Biochemist: The target is an outer membrane surface antigen from Burkholderiaceae, possibly just one domain of it.

Target sequence: MSRMPRTLHTLSALGAALFVTIGMGSAHAANLGFLNNTPMSFMNQADYNSLQNAVRDAVEHKADGESTSWSNEGSRNGTRITSTITPSNTQKEGDKTCRDTEVVINAKGQSMTLRPHFCRTGEGAWVFQKQH

Starting minibinder, 84 residues: MSKKLAKKMYKFAKKVLKDYKIKKAVPATTPGGADVLVVIVDDGTAFLFPRTDIDELNSENGLSFFQFDADQIPDPDDEEVLED

A model of the two together, with the target as the first chain:
Amino acid sequence: MSRMPRTLHTLSALGAALFVTIGMGSAHAANLGFLNNTPMSFMNQADYNSLQNAVRDAVEHKADGESTSWSNEGSRNGTRITSTITPSNTQKEGDKTCRDTEVVINAKGQSMTLRPHFCRTGEGAWVFQKQH
Amino acid sequence: MSKKLAKKMYKFAKKVLKDYKIKKAVPATTPGGADVLVVIVDDGTAFLFPRTDIDELNSENGLSFFQFDADQIPDPDDEEVLED
């Protein structure tokens, strides 16, 4: 007898595939090219944490022009990373105090220099401040 | 890194960068294995926020200092990033 082939209805599943793309957008930014061949590209979480603590200690306790050395020695990172941290240009206006800090970071024959500006009010925490 | 973590890092970054106009924020993992959020602002500056910025041992002190000139930064891939 006549049987009509009712092959699969099709198809209209297009919507599901599309929202997956939206959810995956952030996953494709795993490595920005600007970090390649910079010392920071080799740092692990512990290295970032340790360096940030060393910079905070320098800003809190070291004199203008007083350099301190940091390294990730003792880290499980197989890449040696070093830094020299030098506060400078301490300025006070009212109860606001600001400092510049030179942070030179070295790894794998590459070097980069950061010059953040930090401010605090009274004896509060030092925070990054935009410089004009 | 997970989307939930990236959103936490973005909330922190917005607090630190409240005096800037953020253009885009790009979560990434460095070759060294660190989760970072890269935030590009409208004056052409890029900031890198390591995941450790949201740890209470580190983030309360406001020492997010990893800043770059944006002219050293190629455009990220077309993959969209966190919204402001």

How does this design sit?

Structural biologist: All the structures and outcomes here are computed predictions, not measurements. The binder lays its strands against the target, with L48, F65, F66 and F68 meeting a largely hydrophobic surface that includes target M40, Y48, V55 and L114. Binder T30 and G32 hydrogen-bond to the backbone of target M43 and S41. Each candidate is compared with the template, the best design so far.

Biochemist: What do A28T, T29L and D53I do?

Structural biologist: A28 grazes target A29, T29 has no stable partner, and D53 hydrogen-bonds to target Q52. The predicted loss is large. The binder shifts, T28 meets target L32, and I53 touches Q52 without the hydrogen bond. Losing that bond may contribute, but no substitution is isolated.

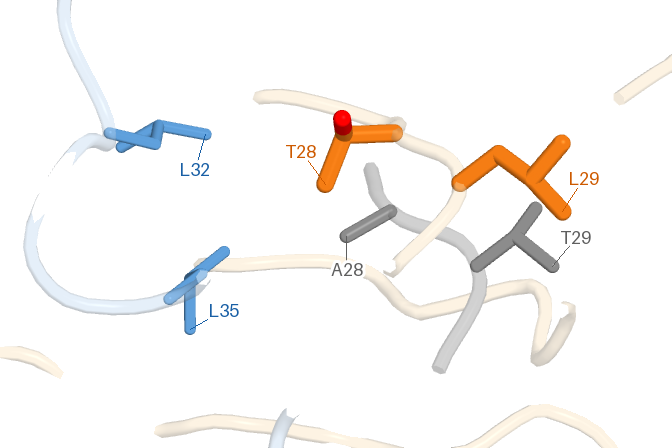
A28T and T29L near target L32 and L35, with old side chains gray, new ones orange and target residues blue. Only one of the repeated predictions is pictured each time, with dashes for its possible hydrogen bonds; the discussion ignores those that don't recur across predictions.

Biochemist: And A28N, P50L and F65L?

Structural biologist: A28 skims target A29, P50 rests on target Y48, and F65 fills a pocket including target L51, V55, L114 and F118. The set is predicted to be harmless, without a gain, so the template stays. L65 reaches less of the pocket, N28 meets target L32, and L50 retains Y48. New contacts with target W126 and F128 may compensate.

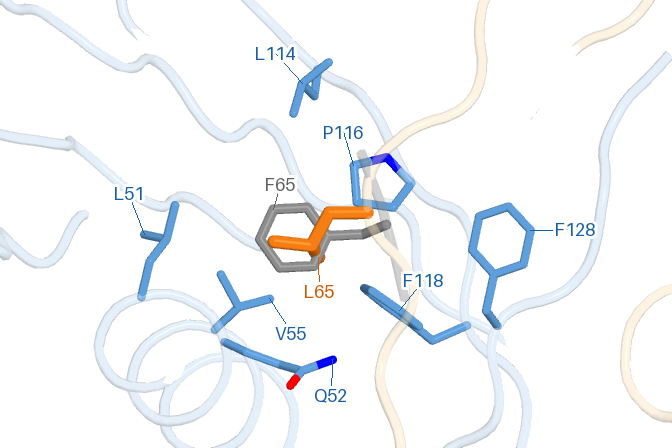
F65L among target L51, V55, L114 and F118.

Biochemist: What about A28I, G32Y and F66I?

Structural biologist: A28 is marginal, G32 bonds to the target S41 backbone, and F66 contacts target M40, Y48, Q52 and L114. This candidate ranks lower. I28 only brushes target L35, Y32 trades the bond for contact with target F42 and N77, and I66 loses Y48 and Q52. Either the missing bond or the missing ring could matter.

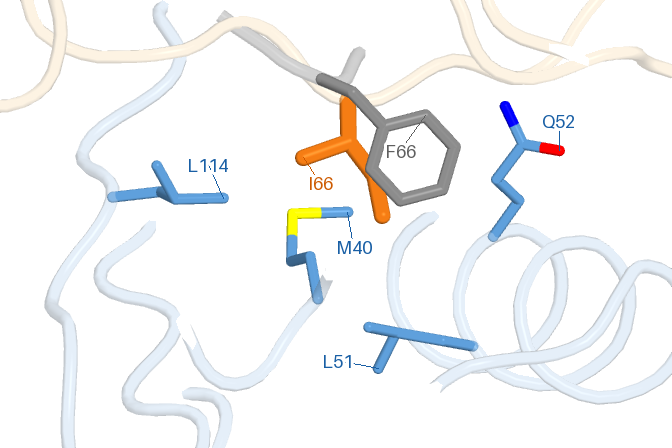
F66I beside target M40, Q52 and L114.

Biochemist: How do P50Q, Q67A and P76Y fare?

Structural biologist: P50 lies on target Y48, Q67 grazes target L114 and F128, and P76 has no lasting contact. The predicted effect is negative. Q50 still meets Y48, A67 touches F128, and Y76 stays free. The binder moves, but the contacts don't explain the loss.

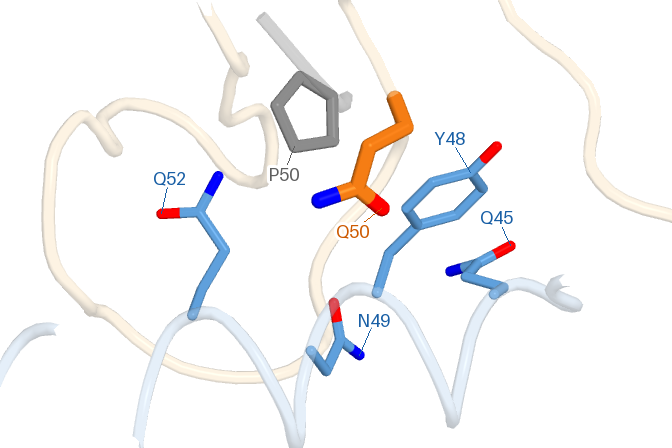
P50Q near target Y48 and Q52.

Biochemist: And L48F with Q67Y?

Structural biologist: L48 touches target L35, M40 and Y48, while Q67 hardly reaches target L114 and F128. The predicted effect is neutral, and neither is kept. Y67 lies against target L114, F128 and K130 and bonds to the R115 backbone, but F48 loses Y48 and other contacts slip. These changes may cancel.

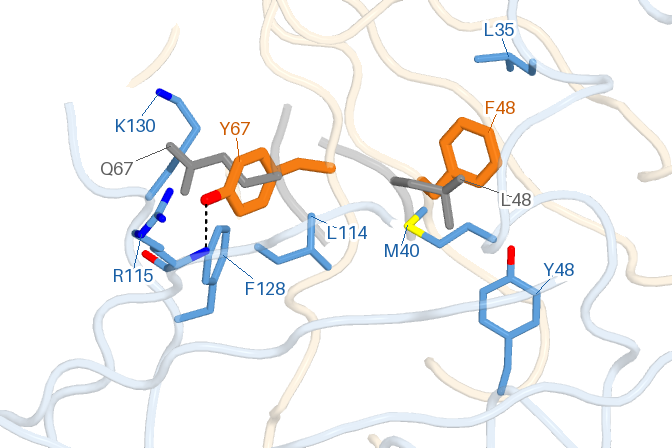
Q67Y and L48F with target L35, M40, R115 and F128.

Biochemist: What happens with V41L and R51P?

Structural biologist: V41 has no regular partner, and R51 leans on target Q45. There is a predicted gain, and both enter the template. L41 reaches target K130, P51 only skims Q45 and N49, and binder T30 and P31 settle against target L35. The longer leucine may suit the hydrocarbon stretch of lysine, though the proline could equally contribute.

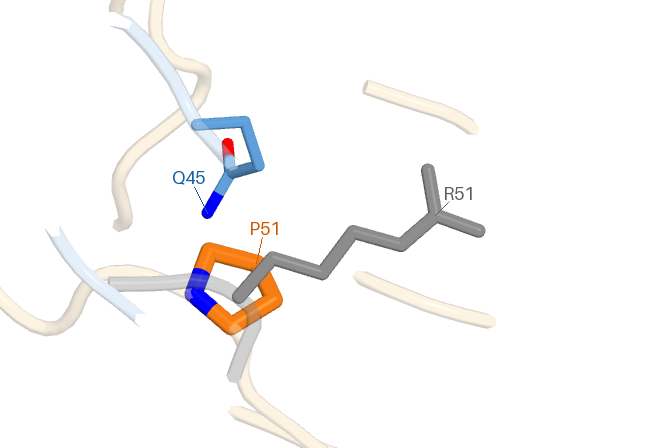
R51P beside target Q45.

Biochemist: What of P31Q and L57E?

Structural biologist: P31 now touches target L35, N36 and S41, while L57 has no stable contact. The pair is inferior by the score. Q31 bonds to the target S41 backbone and meets F42, E57 stays free, and binder V26, A28 and T30 lose target A29, A30 and L35. Proline's rigidity may help position the preceding strand.

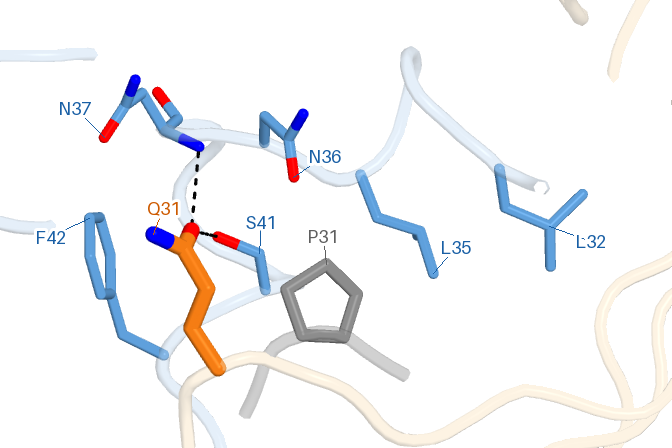
P31Q near target L35, N36, S41 and F42.

Biochemist: And Y20E with A28M?

Structural biologist: Y20 lies against target K130, and A28 against target A30 and L32. This ranks far lower. E20 still touches K130, while M28 reaches target L32, F34 and L35 and neighbouring contacts break. Methionine may displace the strand, but the earlier candidate with N28 was neutral, so extra size isn't always costly. Losing the tyrosine ring may also matter.

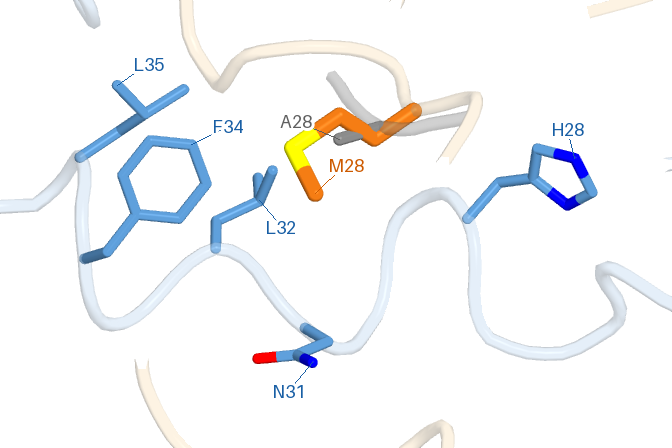
A28M among target L32, F34 and L35.

Biochemist: How about A6L and P51H?

Structural biologist: A6 makes no consistent contact, and P51 brushes target Q45 and N49. The ranking is about level, so the template stands. L6 reaches target I22, and H51 touches Q45 and bonds to it through its own backbone. Added contacts apparently need not bring a gain.

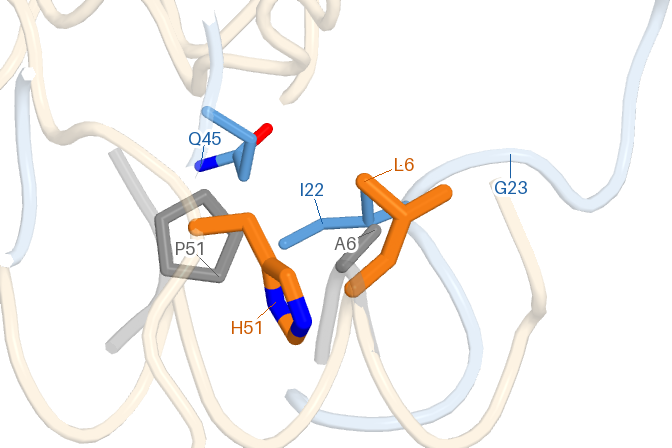
P51H and A6L with target Q45, I22 and G23.

Biochemist: What do P31E and E80P give?

Structural biologist: P31 contacts target L35, N36 and S41, and E80 hydrogen-bonds to target H28. They give a predicted loss. P80 forfeits that bond, while E31 behaves like Q31, meeting target S41 and F42 as the same strand contacts disappear. The repetition supports a role for proline, although neither substitution at 31 comes alone.

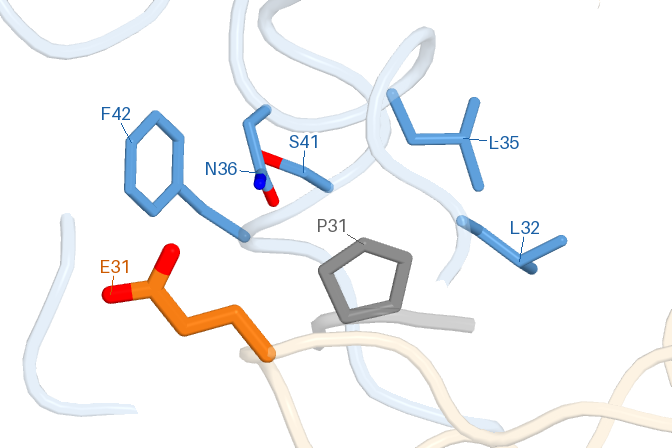
P31E near target L35, S41 and F42.

Biochemist: And T30Y with Q72F?

Structural biologist: T30 sits on target L35, and Q72 on target F34. The predicted effect is strongly negative. F72 retains F34, but Y30 extends to target M40, M43 and Y48, and binder A34 loses target N44 and Y48. The bulky ring at 30 may push its neighbours out of place.

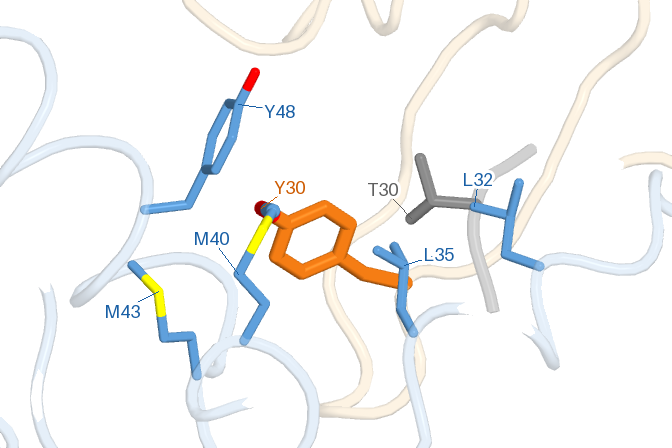
T30Y among target L35, M40, M43 and Y48.

Biochemist: What about L63Q, F66Y and L82M?

Structural biologist: L63 touches target V55, R56 and F118, with a backbone bond to Q52. F66 meets target M40, Y48, Q52 and L114, and L82 is unengaged. Little change is predicted, and none is kept. Q63 moves to target F128 and M82 stays free. Y66 preserves the ring's contacts and bonds to the target Y48 backbone, perhaps offsetting the leucine's loss.

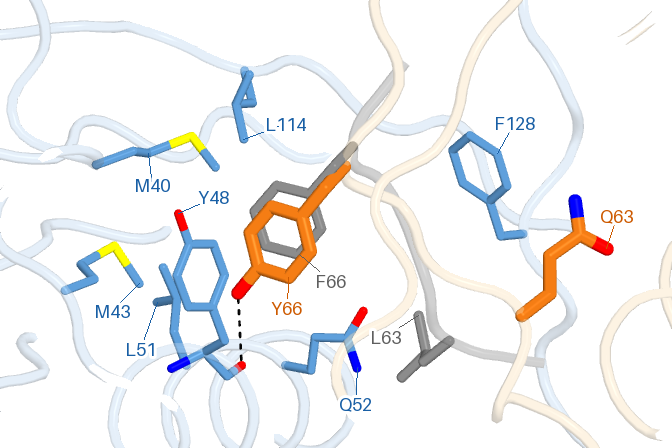
F66Y and L63Q with target M40, Y48, Q52 and F128.

Biochemist: How do F12Y and I54D compare?

Structural biologist: Neither original residue contacts the target consistently. The pair is predicted to be helpful and joins the template. Neither new residue makes steady contact either, and binder L63 loses its bond to target Q52, so the contacts leave this gain unexplained.

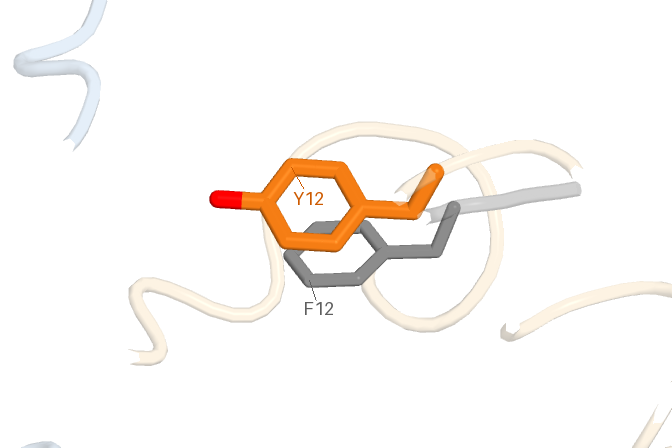
F12Y, with no target residue close enough to draw.

Biochemist: And P50F, E56A and P74E?

Structural biologist: P50 touches target Y48 and has a backbone bond to Q52, E56 is unengaged, and P74 meets target N31. This candidate ranks higher and becomes the template. F50 lies on target Y48, A56 meets Q52, and E74 pairs backbone to backbone with target F34. The binder resettles, with V26 on F34 and T30 bonded again to target M43. An aromatic partner may suit Y48, and replacing proline at 74 frees a backbone NH, but the credit can't be divided.

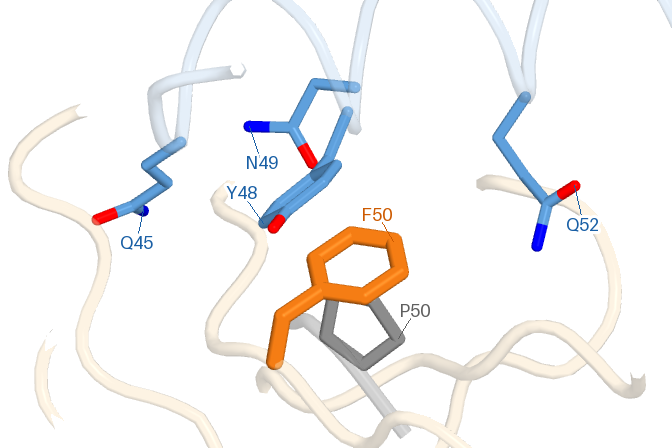
P50F beside target Y48 and Q52.

Biochemist: What follows from L17F and F65Y?

Structural biologist: L17 grazes target K130. In this template, F65 touches target F128 and bonds through its backbone to Q52. A large loss is predicted. F17 meets K130, while Y65 leaves F128 for target Q52 and V55, and binder T30 loses its bond to target M43. Accommodating the hydroxyl may move the binder, though F17 could too.

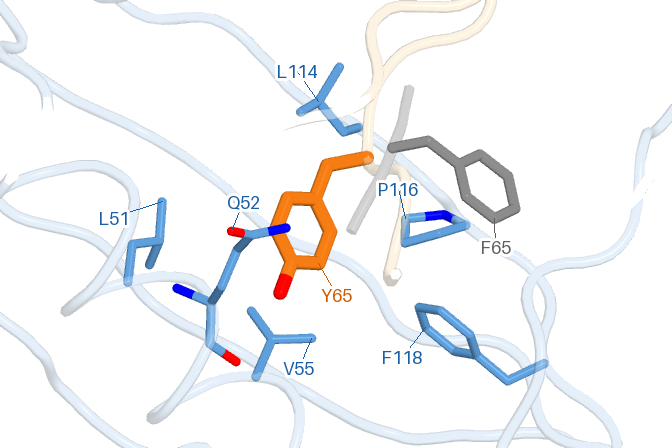
F65Y near target Q52, V55 and F118.

Biochemist: And D43K, L57I and E74D?

Structural biologist: D43 forms a salt bridge with target K130, L57 now nestles among target Q52, V55, R56 and F118, and E74 bonds to target F34. The set is predicted to be harmful. All three positions lose steady contact. K43 probably repels K130, while isoleucine's different branching and aspartate's shorter reach may fit poorly despite their similar chemistry.

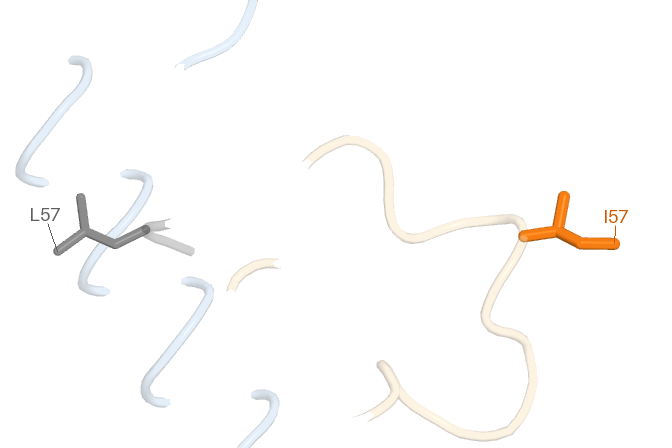
L57I, with no target residue near enough to show.

Biochemist: What about G32H and L48G?

Structural biologist: G32 bonds to the target S41 backbone, and L48 covers target M40 and Y48. This is far inferior by the score. H32 meets target F42, M43 and N44 but loses the bond, as Y32 did, and G48 loses contact. New backbone bonds to target A30 evidently don't compensate. Glycine probably suits the close approach at 32 but leaves a hydrophobic gap at 48.

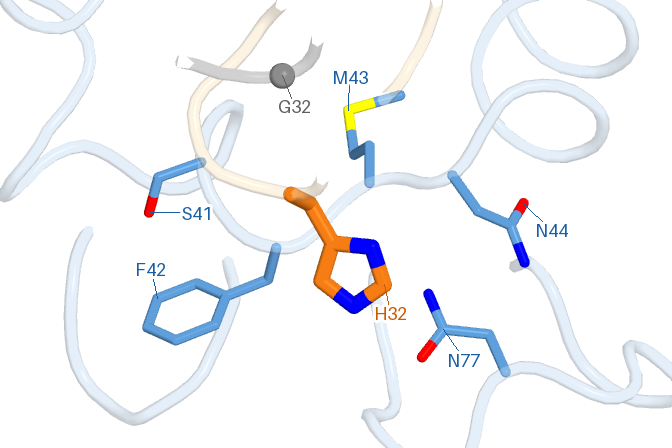
G32H near target S41, F42, M43 and N44.

Biochemist: Which design is best overall?

Structural biologist: The template carrying V41L, R51P, F12Y, I54D, P50F, E56A and P74E. It ranks far above the start, and its interface is predicted with confidence.

Final sequence: MSKKLAKKMYKYAKKVLKDYKIKKAVPATTPGGADVLVVILDDGTAFLFFPTDDDALNSENGLSFFQFDADQIEDPDDEEVLED

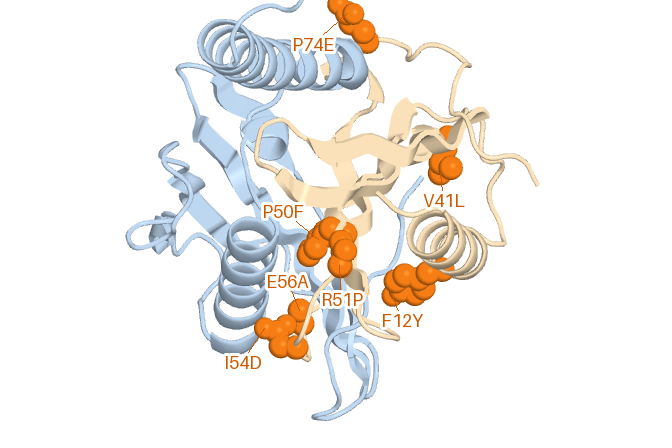
The final complex, with the target pale blue, the binder pale orange and side chains that differ from the start as orange spheres.

Biochemist: So what does this target want from a binder?

Structural biologist: The substitutions come in groups, so preferences at single positions are inferences. The predictions favor hydrophobic cover around target M40 and Y48: leucine or phenylalanine at binder 48, phenylalanine at 50 and an aromatic ring at 66. They favor binder L57 against target V55 and F118, F47 and F65 against target F128, and V26, V38 and I73 around target F34, with a backbone bond there from E74.

Along target S41 to M43, they favor the compact binder run of T30, P31 and G32, which bonds to the target backbone. Target K130 suits binder Y20 and L41 alongside it and an acidic partner at 43, while binder T52, D54 and S64 supply hydrogen bonds to target N49, N53 and Q52.

The predictions argue against bulky residues at binder 30 or 32, replacing P31, glycine at 48 and a positive charge at 43. No candidate that enlarges A28 shows a gain, and even the conservative F65Y, L57I and E74D occur in candidates that rank lower.